Interviewer: How does a small protein grip a helical surface where greasy side chains sit among serines, histidines and lysines? It has to cover the former without leaving the latter short of partners. Our target is an HPt (histidine-containing phosphotransfer) domain-containing protein from Mucilaginibacter.

The target sequence: MSYSKPYNLAMIYAISDNNQEFFEQLISVFADTISKDNELLKETAVKGDWREVGQLAHKMKSSIGHFQVDVLKDTILQLEHYQNSSPDELNAHVRELDRVINDVLVNLKAEFPEIFNQ

The starting minibinder: MEEEEEGEGSSERRKEYIKKIMELLERKFGMDEDHPEYRVLRKFQNSMSDETLEKYLEFLEEYLN

Backbone model:
């Protein structure tokens, strides 16, 4: 019945431990990394290179894990282990990944405009 | 009165925790020195308290299992 953000920053706050520079670099670098990886993953999926999609999905587990984007746990594992799915199923996973990653980025930019401006 | 020694043993323990964290980031999460996220974590690794290092290691060991 309540809205929740697509991420949970509890671990980011914990590891930054009141170090504002550390916190801001975690947010900005992780957000930039998942944005770039998502764009590359989509391009790779268009080419049908599912092995490379799986490698990108494996890499993206870091940002998804640290930001605790729990709705993507299954999606990222299915893309990493692409052999268990048909191309149509894999493309559906790519679309879900893209939708949630964009939701994450929109929410982070809204919550921390000072980090993402300029 | 008995005290716990925090000298060289504590410094070595911190180094061991940091080493385990970085190895886990590499092994489980596929991160390396070319990975921007890894570089941020290494840059600030010494800013984390002992308690934070322990909690972070536990998180990394259990998340996405």
């Amino acid at each position: 019945m309540s809205y929740s953000k697509p991420y949970n920053l509890a671990m980011i706050y914990a590891i930054s431990d009141n170090n504002q520079e550390f916190f801001e670099q975690l947010i900005s670098v992780f957000a930039d990394t998942i944005s770039k990886d998502n764009e590359l993953l989509k391009e790779t999926a268009v080419k049908g290179d599912w092995r490379e999609v799986g490698q990108l999905a494996h890499k993206m587990k870091s940002s998804i894990g640290h930001f605790q984007v729990d709705v993507l746990k299954d999606t990222i594992l299915q893309l990493e282990h692409y052999q268990n799915s048909s191309p149509d199923e894999l493309n559906a996973h790519v679309r879900e990944l893209d939708r949630v990653i964009n939701d994450v980025l929109v929410n982070l930019k809204a919550e921390f405009p000072e980090i993402f401006n300029q | 009165m008995e005290e716990e020694e925090e000298g060289e043993g504590s410094s070595e323990r911190r180094k061991e925790y940091i080493k385990k964290i970085m190895e886990l980031l590499e092994r489980k999460f596929g991160m390396d020195e070319d990975h921007p996220e890894y570089r941020v974590l290494r840059k600030f690794q010494n800013s984390m308290s002992d308690e934070t290092l322990e909690k972070y290691l536990e998180f990394l060991e259990e998340y996405l299992n």

Designer: The structures and outcomes here are all computed predictions, and real binding may differ. Each mutant is built on the best design so far, the baseline, and compared with it. Mutations always refer to the binder.

Interviewer: Take P36I with F59T. P36 grazes target V29 and T33, while F59 rests on target M11, G65 and Q68. Does the pair raise predicted binding?

Designer: It doesn't; it lowers it sharply. No reliable pose emerges, so contacts can't explain the drop, and neither mutation can be singled out.

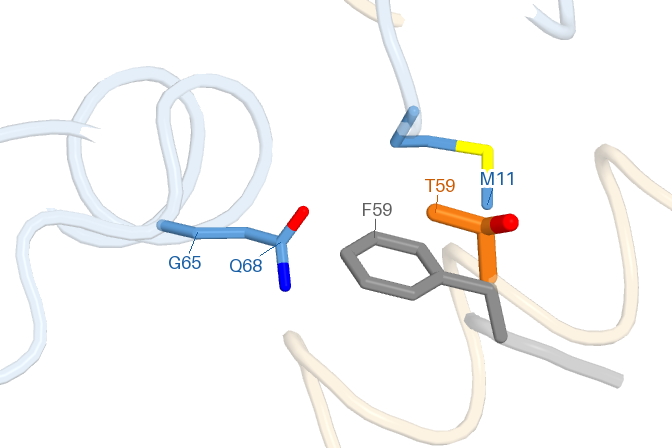
F59T laid onto the earlier pose near target M11, G65 and Q68, with the old side chain gray, the new one orange and target residues blue. The close-ups each come from a single predicted structure, whose polar contacts are dashed; the description keeps to bonds found in a majority of the models.

Interviewer: Binder L60 only brushes target H66. Is L60K predicted to be the better binder?

Designer: No, far worse. The lysine hydrogen-bonds to target S62 and H66, but the pose shifts, and binder E37 and Y56 lose their respective bonds to target S63 and H66. The new bonds seem to displace a better arrangement.

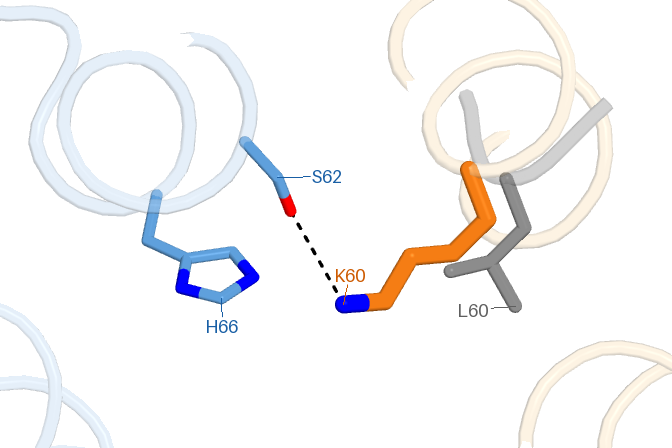
L60K near target S62 and H66, with the old binder laid onto the new pose.

Interviewer: E37, in the binder's second helix, lies against target F30 and T33 and hydrogen-bonds to S62 and S63. Would E37K be a step backward?

Designer: Yes, predicted binding worsens greatly. Lysine keeps those partners and adds target V29, though binder H35 leaves target K59. The contacts hardly explain so large a loss; positive charge may be unwelcome near the target's lysines.

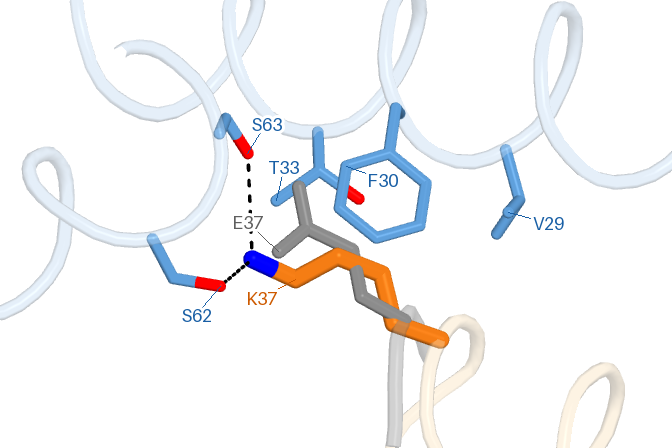
E37K with target V29, F30, T33, S62 and S63.

Interviewer: F29, in the binder's first helix, touches target K61 and S62, and binder F59 covers target M11, G65 and Q68. F29E with F59L: good idea or bad?

Designer: Bad idea; predicted binding drops. E29 keeps only target S62, and L59 only target M11, which binder Y63 now also touches. Losing aromatic surface is a plausible cause, at either position or both.

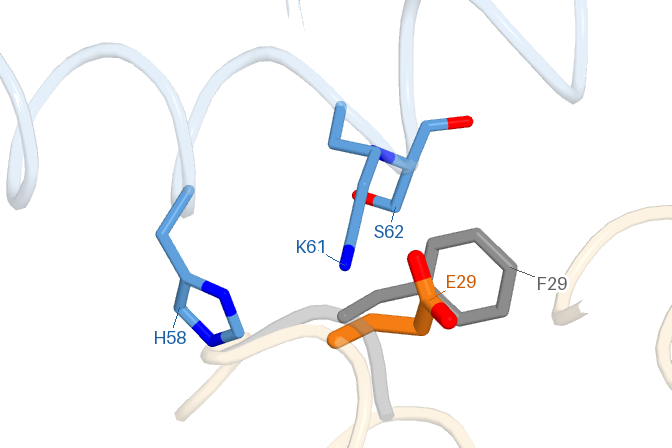
F29E with target H58, K61 and S62.

Interviewer: Now E37Q with F59W, changing the glutamate at the target's serines and the ring over target M11. Say whether that raises binding.

Designer: It does in the prediction, and this mutant becomes the baseline. Q37 retains the glutamate's contacts without its charge. W59 covers target M11 and G65 and trades Q68 for H66, while binder T52 gains target D17. A neutral amide may be easier to bury, or the larger ring may fit better; their contributions aren't separated.

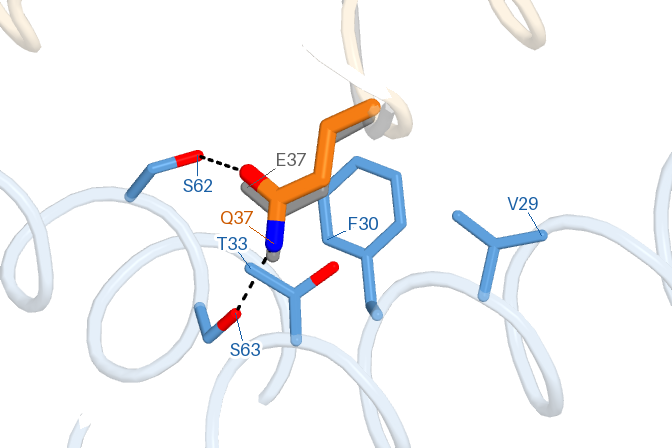
E37Q with target V29, F30, T33, S62 and S63.

Interviewer: M48, in a binder loop, leans on target I15 and F22. Is M48L predicted to bind better?

Designer: No, worse. Leucine touches the same residues, and binder L64 gains target L77, but binder T52 stops resting against target D17. Perhaps flexible methionine seats this loop better than branched leucine does.

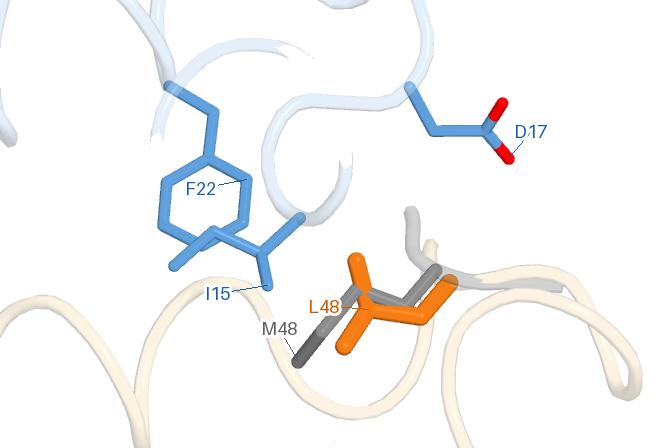
M48L with target I15, D17 and F22.

Interviewer: Y56, in the binder's third helix, contacts target I15 and H66 and hydrogen-bonds to that histidine. Would Y56L set us back?

Designer: Yes, predicted binding falls a long way. Leucine reaches only target I15, and binder Q37 loses its contact with target T33 and its bond to S62. Tyrosine's ring and hydroxyl probably help hold that whole polar cluster in register.

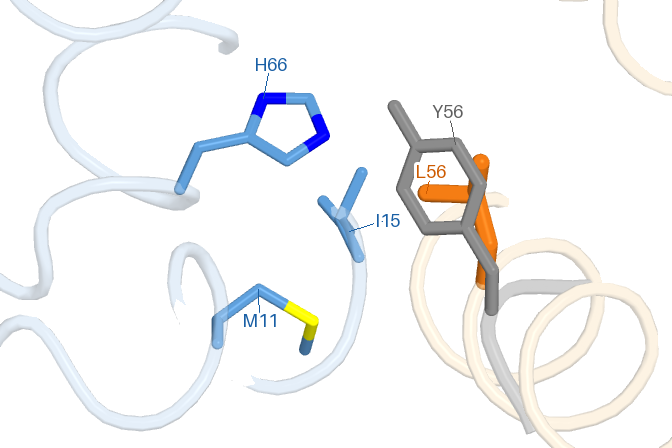
Y56L with target M11, I15 and H66.

Interviewer: Binder T52 touches target I15 and D17, hydrogen-bonding to the aspartate. Is T52I a good idea or a bad one?

Designer: Neither, really. Predicted binding holds steady, and T52 stays. Isoleucine lies against target A14 and I15, and binder Y63 and L64 gain target K61 and L77, respectively. That packing may offset the loss of the bonds from binder S49 and T52 to target D17.

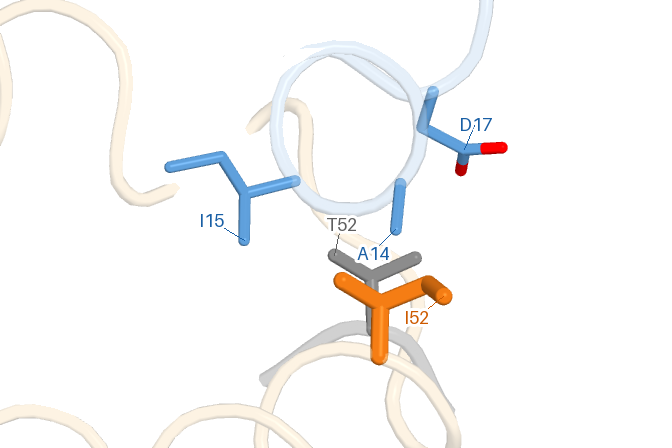
T52I with target A14, I15 and D17.

Interviewer: Binder K28 hydrogen-bonds through its backbone to target H58. Does K28L raise binding?

Designer: It doesn't; predicted binding is flat, so lysine remains. Leucine merely skims target H58 and K61, suggesting that this side chain contributes little.

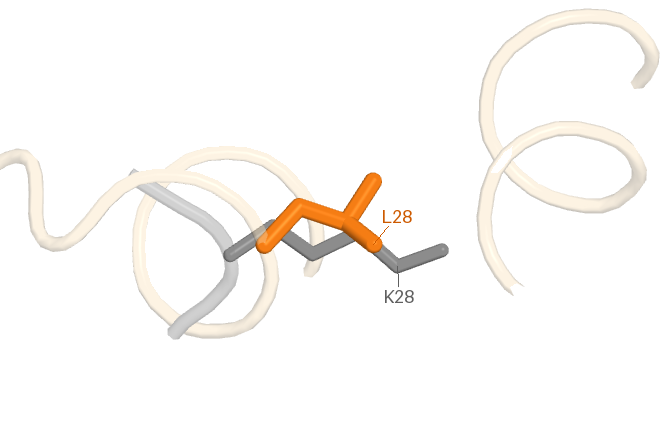
K28L, with no target residue close enough to be drawn.

Interviewer: Binder Q37 meets target F30, T33 and the serines, while binder F44 lies on target E21, F22 and Q25. Is Q37L with F44W predicted to be better?

Designer: No, comparable, and neither is kept. L37 touches target S63 and H66 without hydrogen bonds. W44 adds target N19 and bonds to Q25. Among other shifts, binder K43 loses its salt bridge to target E21. Gains and losses may be cancelling.

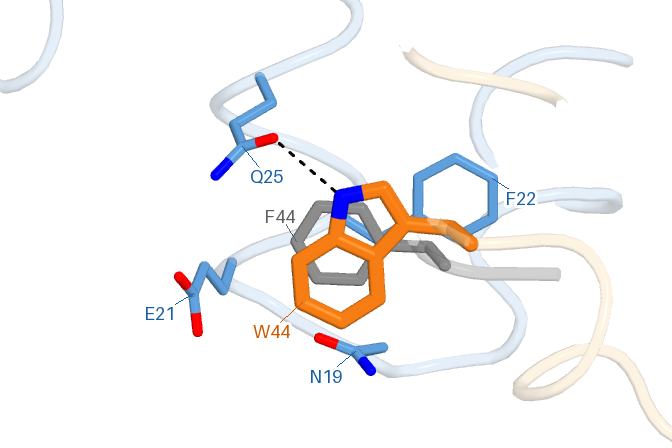
F44W with target N19, E21, F22 and Q25.

Interviewer: L64, near the binder's end, rests on target K61 and K73. Would L64F be a step backward?

Designer: No, the prediction is more like standing still, so leucine stays. The ring additionally reaches target I76 and L77, while binder T52 loses its packing against target D17. Extra contact at this edge apparently brings little net benefit.

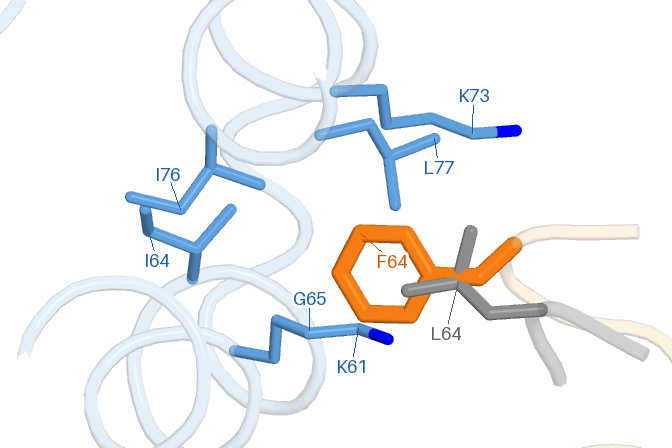
L64F with target K61, I64, G65, K73, I76 and L77.

Interviewer: M31, in a binder loop, scarcely reaches target S62. M31L: good idea or bad?

Designer: Good idea; predicted affinity rises, and L31 joins the baseline. It settles against target K59. Binder H35 and P36 now touch target T33, and binder Q37 hydrogen-bonds to it. Leucine may suit the lysine's hydrocarbon stem and draw the neighboring stretch of binder closer.

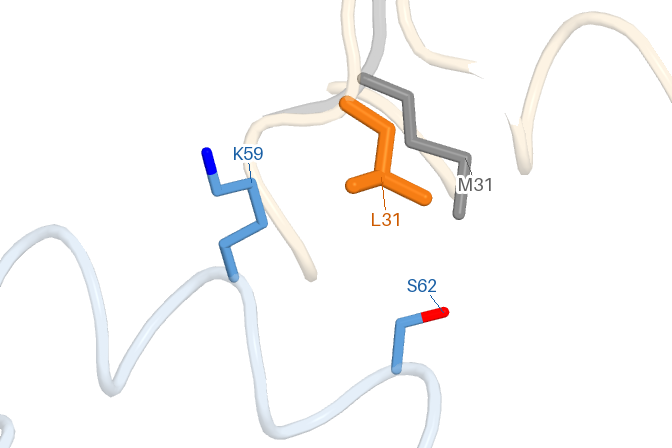
M31L with target K59 and S62.

Interviewer: S47 ends the binder's second helix, against target N19. Say whether S47A raises binding.

Designer: It doesn't; modelled binding is level, and serine stays. Alanine keeps target N19 and picks up F22, which binder V40 loses. The hydroxyl seems dispensable.

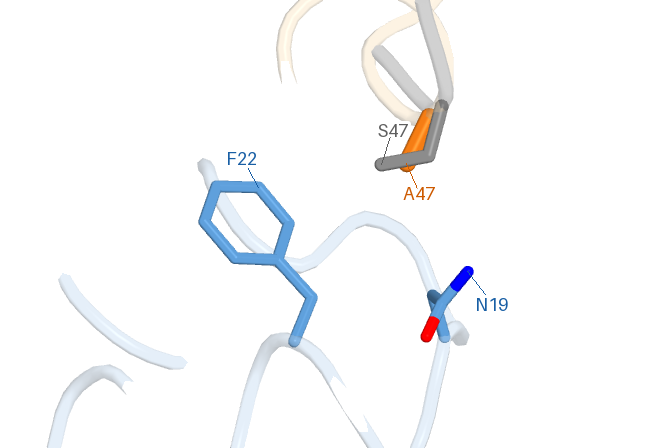
S47A with target N19 and F22.

Interviewer: Binder Q37 now touches target F30 and T33 and bonds to T33, S62 and S63. Is Q37L alone predicted to be the better binder?

Designer: No, worse. Leucine retains only target F30, and its side chain cannot hydrogen-bond to those hydroxyls, which likely explains the loss. F44W may have compensated earlier, but that baseline also lacked L31, so the comparison isn't clean.

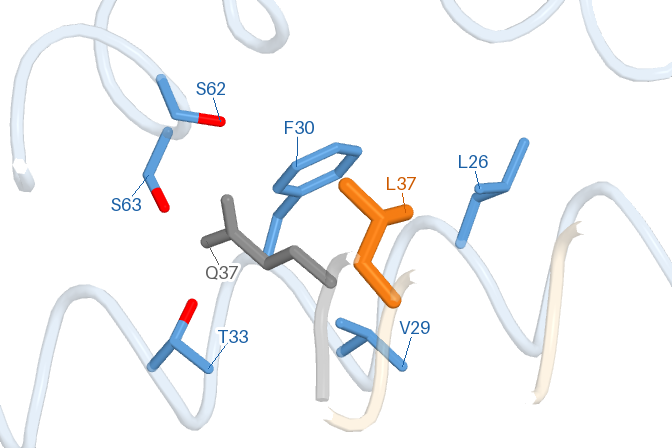
Q37L with target L26, V29, F30, T33, S62 and S63.

Interviewer: Binder L25 grazes target H66, and binder F29 sits on target K61 and S62. Would L25M with F29L lose ground?

Designer: No, predicted binding stays about level, and the baseline stands. M25 lies against target H66, while L29 keeps only target S62, and binder L64 slips off target K61 and L77. Methionine may compensate, or position 29 may simply tolerate another hydrophobic residue.

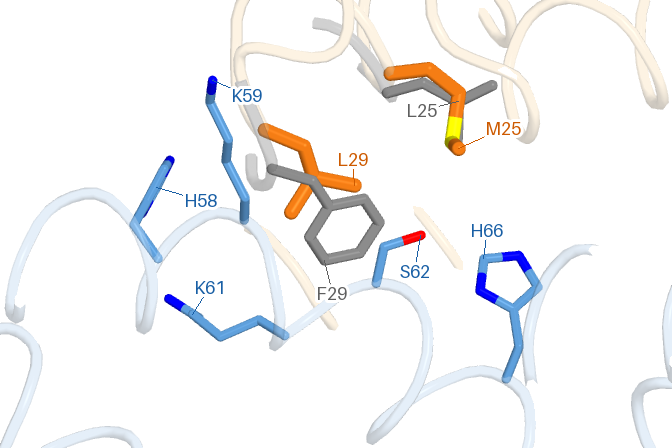
F29L and L25M with target H58, K59, K61, S62 and H66.

Interviewer: Q37R replaces the glutamine bonded to target T33, S62 and S63. Good idea or bad?

Designer: Bad idea; predicted binding drops steeply. Arginine keeps only target F30 and the bond to S62, and binder P36, V40 and L41 each lose packing. As with lysine, a long, positive side chain appears to suit this spot poorly.

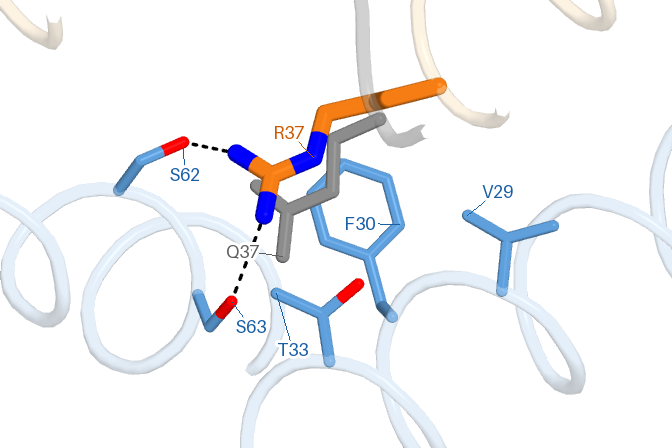
Q37R with target V29, F30, T33, S62 and S63.

Interviewer: Binder V40 touches target F22, Q25 and V29, and binder W59 covers target M11, G65 and H66. Does V40L with W59F raise binding?

Designer: It doesn't; predicted binding is about the same, so neither is adopted. L40 adds target L26 and F30, though binder L41 loses target L26 and binder Q37 stops leaning on target T33. F59 keeps tryptophan's partners, suggesting that either ring can serve, unless L40 masks a cost.

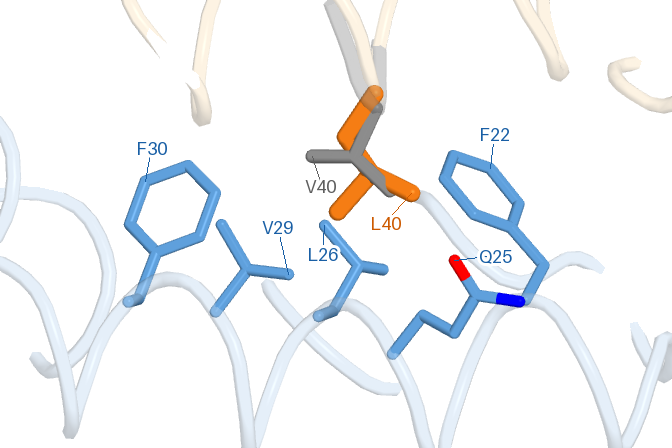
V40L with target F22, Q25, L26, V29 and F30.

Interviewer: Which design comes out best overall?

Designer: The one carrying E37Q, F59W and M31L. It is predicted to bind better than the starting design, with a confidently modelled interface.

Its sequence: MEEEEEGEGSSERRKEYIKKIMELLERKFGLDEDHPQYRVLRKFQNSMSDETLEKYLEWLEEYLN

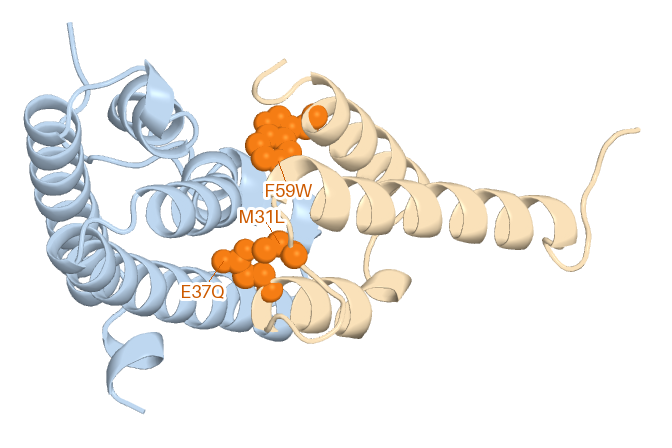
The final complex, with the target pale blue, the binder pale orange and the side chains changed by M31L, E37Q and F59W as orange spheres.

Interviewer: So what does this target want from a binder?

Designer: The predictions favor a neutral hydrogen-bonding side chain at binder position 37, with glutamine serving target T33, S62 and S63. They favor tyrosine at binder 56, spanning target I15 and H66. In the binder's loops, they prefer leucine at 31, against target K59, but methionine at 48, against target I15 and F22.

Less certainly, because the evidence comes from paired mutations, they favor an aromatic ring at binder 59, over target M11, and a hydrophobic residue at binder 29. Binder V40, L41 and F44 supply nonpolar cover around target F22.

Above all, the predictions argue against positive charge at binder 37 or 60 and against trading binder Y56 for leucine. Added hydrophobic bulk at binder 52 or 64 brings no predicted gain, so the favored course is to preserve the hydrogen bonds to the target's serines and H66 and fit the packing around them.